# Nanobody substitutions at the SarZ interface

The target is the HTH-type transcriptional regulator SarZ from Malaciobacter.

Target sequence: MASKTSIIKKQNNTKTNPIYKIASKVYNLNELLKKEVEKLLSSYDIGFAELDLLIVLHEADKKVFKPSDLYDKLQFSSGGITKIIKRLEIKHYIKKEVFLDDLRSKPISITKKGQSLVLELFPKVIHLEKNIFSVLEFEELNITYKSLLKVIKSLK

Starting nanobody, numbered sequentially along the chain: QVQLVESGGGLVQAGGSLRLSCAASRSTFIIIDMGWYRQAPGKQRELVADISDSGIIIYADSVKGRFTIARDNAKNTAYLQMNSLKPEDTAVYYCNAVRKQLRPRDLWGQGTQVTVSS

All structures and binding outcomes here come from computation, not from experiment.

## CDR1, CDR2 and binder Lys100

The first mutant combines p.Phe29His, p.Asp33Ile and p.Lys100His. Binder Phe29 rests against target Ile55, His58, Glu59 and Phe122. Binder Asp33 pairs with target Lys153 and hydrogen-bonds to Tyr145, while binder Lys100 forms a salt bridge with target Glu129. Predicted affinity falls sharply from the baseline, the best design so far. No reliable complex emerges, plausibly because charge pairing and hydrophobic packing are disturbed together.

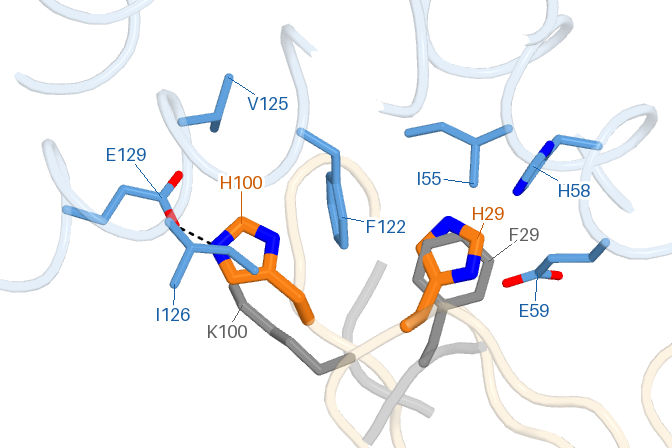
Substitutions p.Phe29His and p.Lys100His, with old side chains gray, new ones orange and target residues, including Ile55, His58, Phe122 and Glu129, blue. These views use one predicted model apiece and draw its polar contacts as dashes; the text counts only contacts that most of the models share.

In p.Ile57Thr, the original binder residue only grazes target Lys146. The substitution is predicted to be tolerated, without a gain, and is not kept. Thr57 hydrogen-bonds to Lys146 through its backbone, which suggests that the side chain matters little.

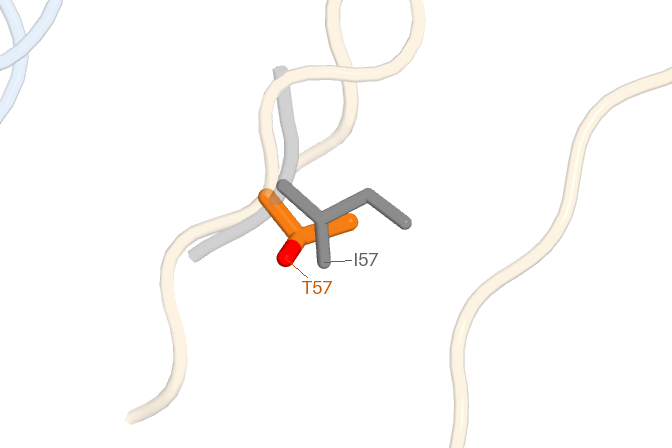
Substitution p.Ile57Thr, with no target residue close enough to be drawn.

Next, p.Phe29Tyr alters the binder ring beside target Ile55 and His58, and p.Ile56Ala shortens a side chain lying on target Tyr145 and Lys146. Predicted affinity is essentially unchanged, and the baseline stands. Tyr29 retains the ring's packing and adds a hydrogen bond to target His58, whereas Ala56 scarcely reaches Tyr145. Binder Gln1, Ser27 and Thr28 lose their hydrogen bonds to the target, so gains and losses may cancel.

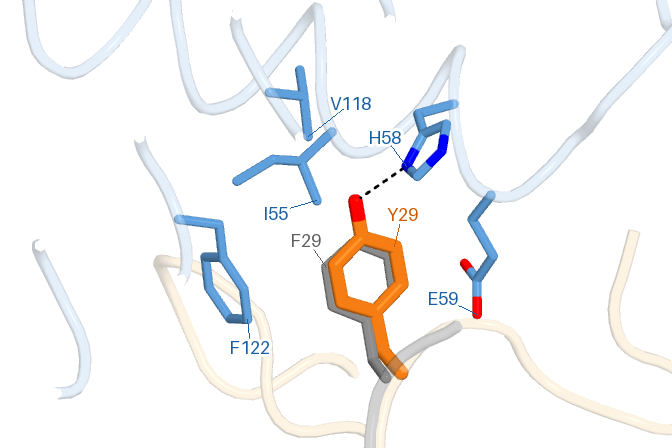
Substitution p.Phe29Tyr beside target Ile55, His58, Glu59 and Phe122.

## CDR3 around target Phe48 and Asp52

Substitutions p.Gln101Phe, p.Arg103Phe and p.Arg105Thr are made together. Binder Gln101 contacts target Ile55 and hydrogen-bonds to Glu59, and both arginines form salt bridges with target Asp52. The mutant is predicted to be severely damaging and is dropped. Its binding mode is unresolved, but leaving that carboxylate without its positive partners is a likely cost.

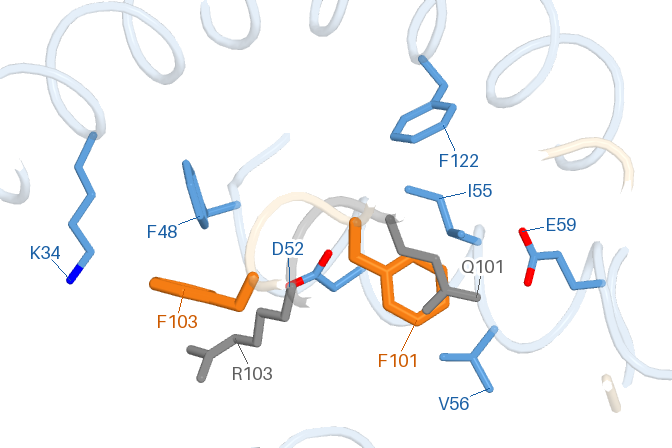
Substitutions p.Arg103Phe and p.Gln101Phe near target Phe48, Asp52, Ile55 and Glu59.

Another mutant carries p.Thr28Ser, p.Leu102Phe and p.Arg103Leu. Binder Thr28 hydrogen-bonds to target His58, and binder Leu102 nestles among target Phe48, Leu51, Asp52 and Val125. Binder Arg103 lies on target Phe48 and bonds to Asp52 and Gln75. Predicted affinity decreases steeply, leaving the baseline in place. The complex cannot be modelled with confidence; crowding at position 102 and the lost charge at 103 are both possible causes.

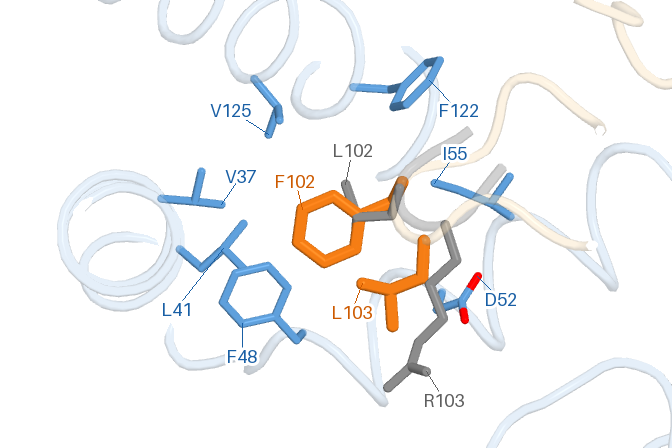
Substitutions p.Leu102Phe and p.Arg103Leu near target Phe48, Asp52 and Val125.

The pair p.Ile56Leu and p.Leu102Tyr changes the binder's contacts with target Tyr145 and Lys146 and with the Phe48 patch. It is predicted to be damaging and is not adopted. The nanobody shifts, and Tyr102 now lies against target Ile55, Phe122 and Val125, away from Phe48 and Leu51. Leu56 keeps Lys146 but loses Tyr145. The leucine's site may be unable to house an aromatic ring, although the substitutions are not separated.

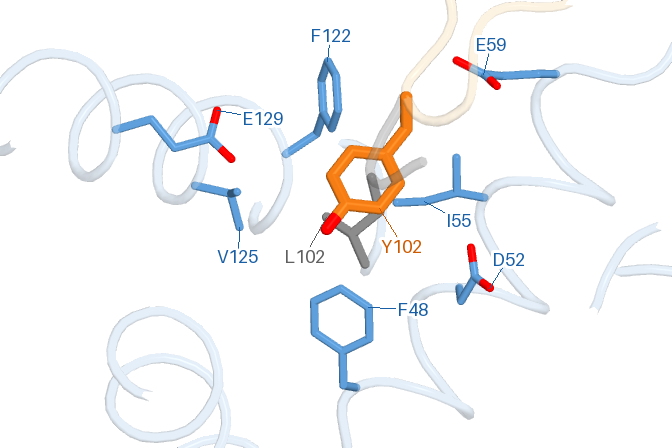
Substitution p.Leu102Tyr among target Phe48, Ile55, Phe122 and Val125.

With p.Arg103Asn and p.Arg105Tyr, the mutant replaces both binder partners of target Asp52. Arg105 also touches target Val56 and bonds to the Lys73 backbone. Predicted affinity falls, so the arginines stay. Binder Asn103, Gln101 and the Leu102 backbone now hydrogen-bond to target Asp52, and Tyr105 leans on target Lys73. Neutral donors apparently compensate only partly for the salt bridges.

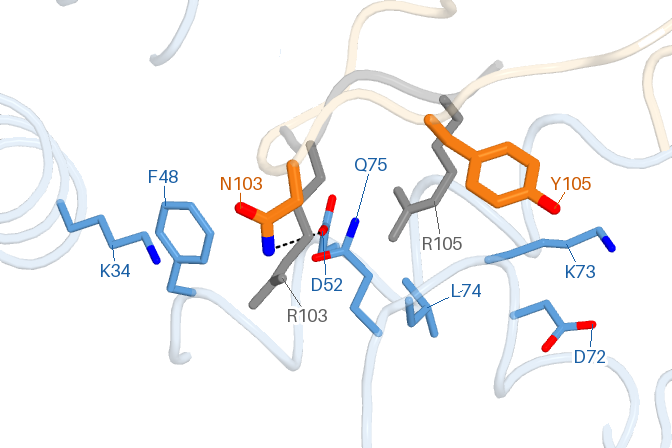
Substitutions p.Arg103Asn and p.Arg105Tyr near target Asp52, Lys73 and Gln75.

## Target His58, the C-terminal helix and the CDR3 contacts

Here p.Phe29Tyr is made alone, at the binder ring that meets target Ile55, His58, Glu59 and Phe122. It is predicted to be advantageous and enters the baseline. Tyr29 preserves that packing and hydrogen-bonds to His58, although binder Gln1, Ser27 and Thr28 again lose their hydrogen bonds. A hydroxyl probably suits this partly polar edge of a hydrophobic patch. The comparison also implies that p.Ile56Ala offsets the benefit in the earlier double mutant.

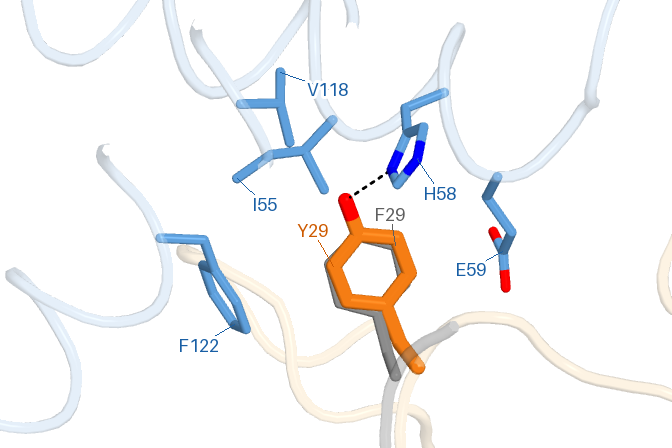
Substitution p.Phe29Tyr with target Ile55, His58, Glu59, Val118 and Phe122.

Substitution p.Ile58Leu reshapes a binder side chain resting on target Leu149 and Lys150. Predicted affinity holds roughly steady, and the baseline keeps isoleucine. Leu58 extends its packing to target Lys146, while binder Trp108 loses contact with target Lys156. Either aliphatic residue seems to suit this surface of leucine and lysine carbon chains.

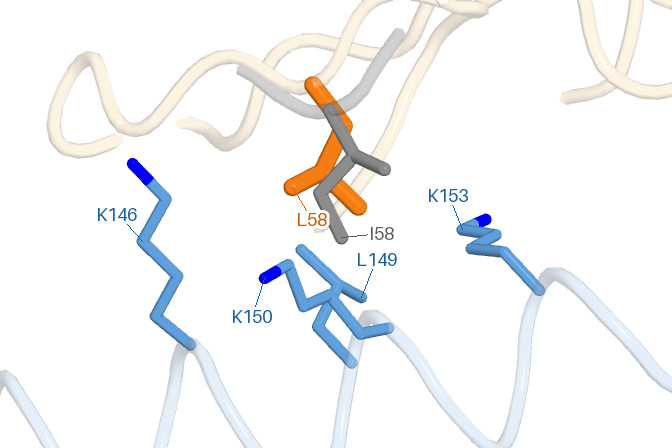
Substitution p.Ile58Leu against target Lys146, Leu149, Lys150 and Lys153.

The following mutant combines p.Asp33Glu, p.Asp50Leu and p.Ile56Arg. Both binder aspartates pair with target Lys153, and binder Ile56 sits on target Tyr145 and Lys146. The set is predicted to be highly damaging and is discarded. No dependable pose is found. Removing one acid, lengthening the other and adding an arginine could each disfavor binding to this lysine-rich helix.

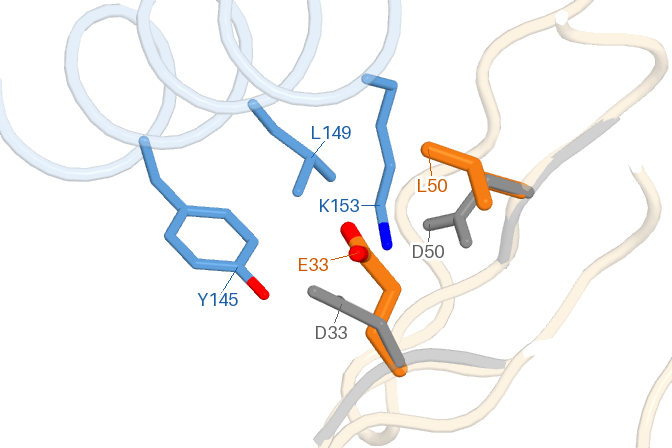
Substitutions p.Asp33Glu and p.Asp50Leu, overlaid on the baseline pose, near target Tyr145, Leu149 and Lys153.

Substitutions p.Ile56Arg, p.Leu102Tyr and p.Arg105Thr affect binder residues that contact target Tyr145 and Lys146, the Phe48 patch, and Asp52 and Lys73, respectively. Predicted affinity decreases greatly, and none is retained. The nanobody has no convincing placement. Each substitution also occurs in an earlier unfavorable mutant, but never alone, so their shares of the loss are unknown.

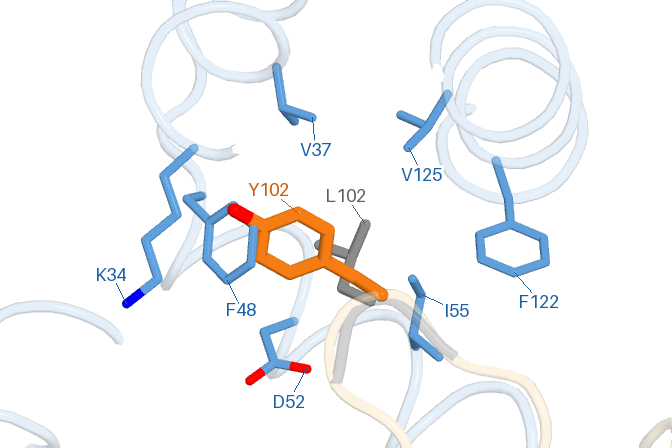
Substitution p.Leu102Tyr, overlaid on the baseline pose, near target Phe48, Asp52, Ile55 and Val125.

## CDR3 and CDR2 along the target helices

The next mutant joins p.Ile58Leu, facing target Leu149 and Lys150, with p.Gln101Met, where the binder glutamine touches target Ile55 and hydrogen-bonds to Glu59. Predicted affinity rises, and both substitutions are carried forward. Leu58 again reaches target Lys146, while Met101 gives up the hydrogen bond and packs against target Ile55, Val56 and Glu59. Because p.Ile58Leu alone makes little predicted difference, the gain probably comes from methionine, whose flexible nonpolar chain covers this hydrophobic stretch.

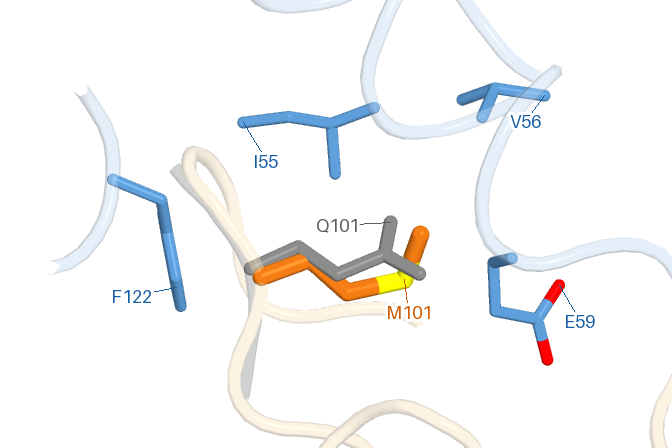
Substitution p.Gln101Met against target Ile55, Val56, Glu59 and Phe122.

Substitutions p.Leu58Tyr and p.Met101Thr alter those same binder contacts, and p.Arg103Gly removes the side chain lying on target Phe48 and Asp52. This combination is predicted to be very damaging, and the baseline remains. The resulting pose is too uncertain to interpret. Reduced CDR3 packing, the missing salt bridge and extra bulk at position 58 may all contribute.

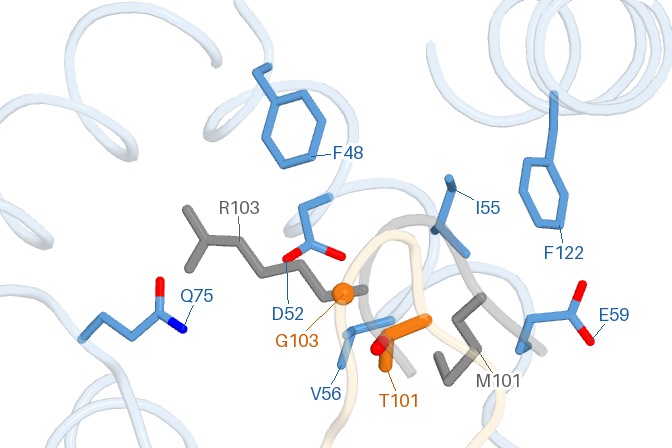
Substitutions p.Arg103Gly and p.Met101Thr near target Phe48, Asp52, Ile55 and Val56.

In p.Arg103Ile with p.Arg105Ile, hydrophobic residues replace the binder arginines paired with target Asp52. Predicted affinity falls a long way, and the mutant is set aside. Ile103 bonds to Asp52 only through its backbone, and Ile105 merely brushes target Lys73 and Leu74. Binder Tyr29 also loses contact with target Ile55 and His58. Isoleucine offers neither charge nor a side-chain donor, which likely leaves the carboxylate poorly satisfied.

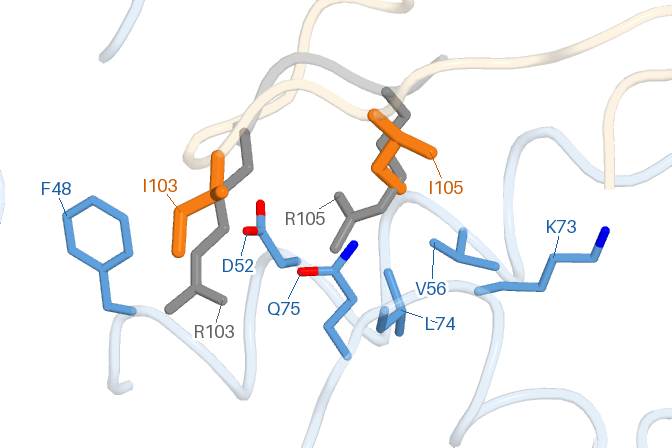
Substitutions p.Arg103Ile and p.Arg105Ile near target Phe48, Asp52, Lys73 and Leu74.

A further mutant combines p.Ser52Asp, p.Val98Phe and p.Arg99Ile. Binder Ser52 rests on target Tyr145, binder Val98 skims target Lys153 and Lys156, and binder Arg99 forms a salt bridge with target Glu59. Predicted affinity increases, and all three join the baseline. The binder's new Asp52 hydrogen-bonds to target Tyr145, a bond that binder Asp33 loses, and binder Ser27 regains its bond to target Glu59. Phe98 and Ile99 make only glancing contact. Added negative charge may suit the nearby target lysines, but the contacts do not clearly explain the gain or assign it to one substitution.

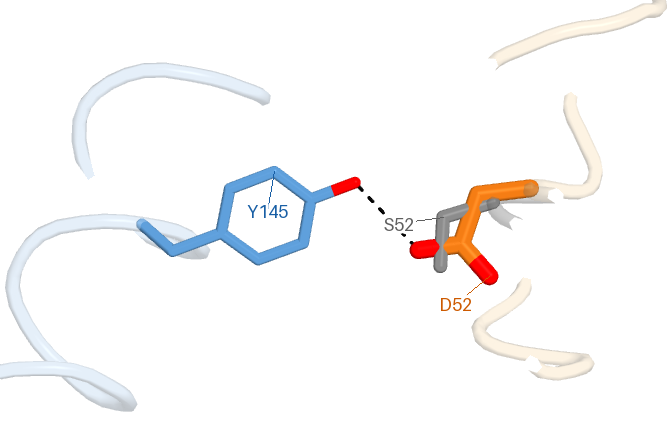
Substitution p.Ser52Asp beside target Tyr145.

## The resulting interface

The best design overall carries p.Phe29Tyr, p.Ser52Asp, p.Ile58Leu, p.Val98Phe, p.Arg99Ile and p.Gln101Met. Its predicted affinity is far above that of the starting nanobody, and its interface is modelled with confidence.

Final sequence: QVQLVESGGGLVQAGGSLRLSCAASRSTYIIIDMGWYRQAPGKQRELVADIDDSGIILYADSVKGRFTIARDNAKNTAYLQMNSLKPEDTAVYYCNAFIKMLRPRDLWGQGTQVTVSS

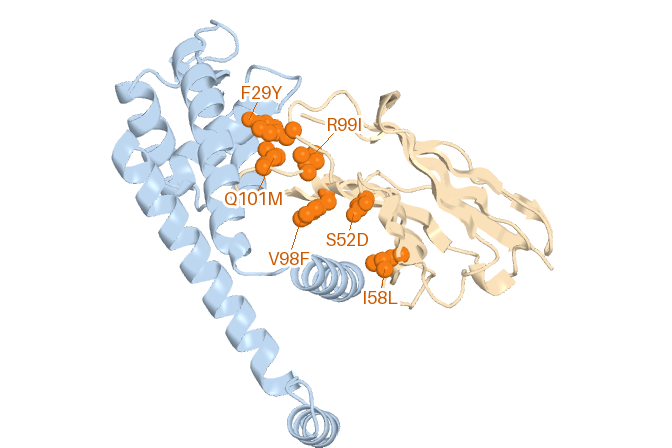
The whole final complex, with the target pale blue, the binder pale orange and side chains that differ from the start shown as orange spheres.

The predictions favor hydrophobic packing flanked by complementary charges. Over target Ile55, they favor binder Tyr29, which also hydrogen-bonds to His58, and a flexible nonpolar Met101 that reaches Val56. The patch at target Phe48 and Leu51 appears to suit Leu102, and target Asp52 is best served by binder Arg103 and Arg105. Binder Lys100 supplies a partner for target Glu129.

Along the target's C-terminal helix, the favored design offers acids: binder Asp33 and Asp50 for Lys153, Asp106 for Lys156, and the binder's own Asp52 for Tyr145. Aliphatic side chains complete this face, with isoleucine at binder position 56 and leucine or isoleucine at 58. Binder position 57 tolerates threonine, and the salt bridge from position 99 appears dispensable.

The predictions argue most clearly against replacing both CDR3 arginines with neutral residues. They also disfavor an aromatic ring at binder position 102, alanine or arginine at 56, and loss of the acids facing target Lys153, although that evidence comes from combined substitutions.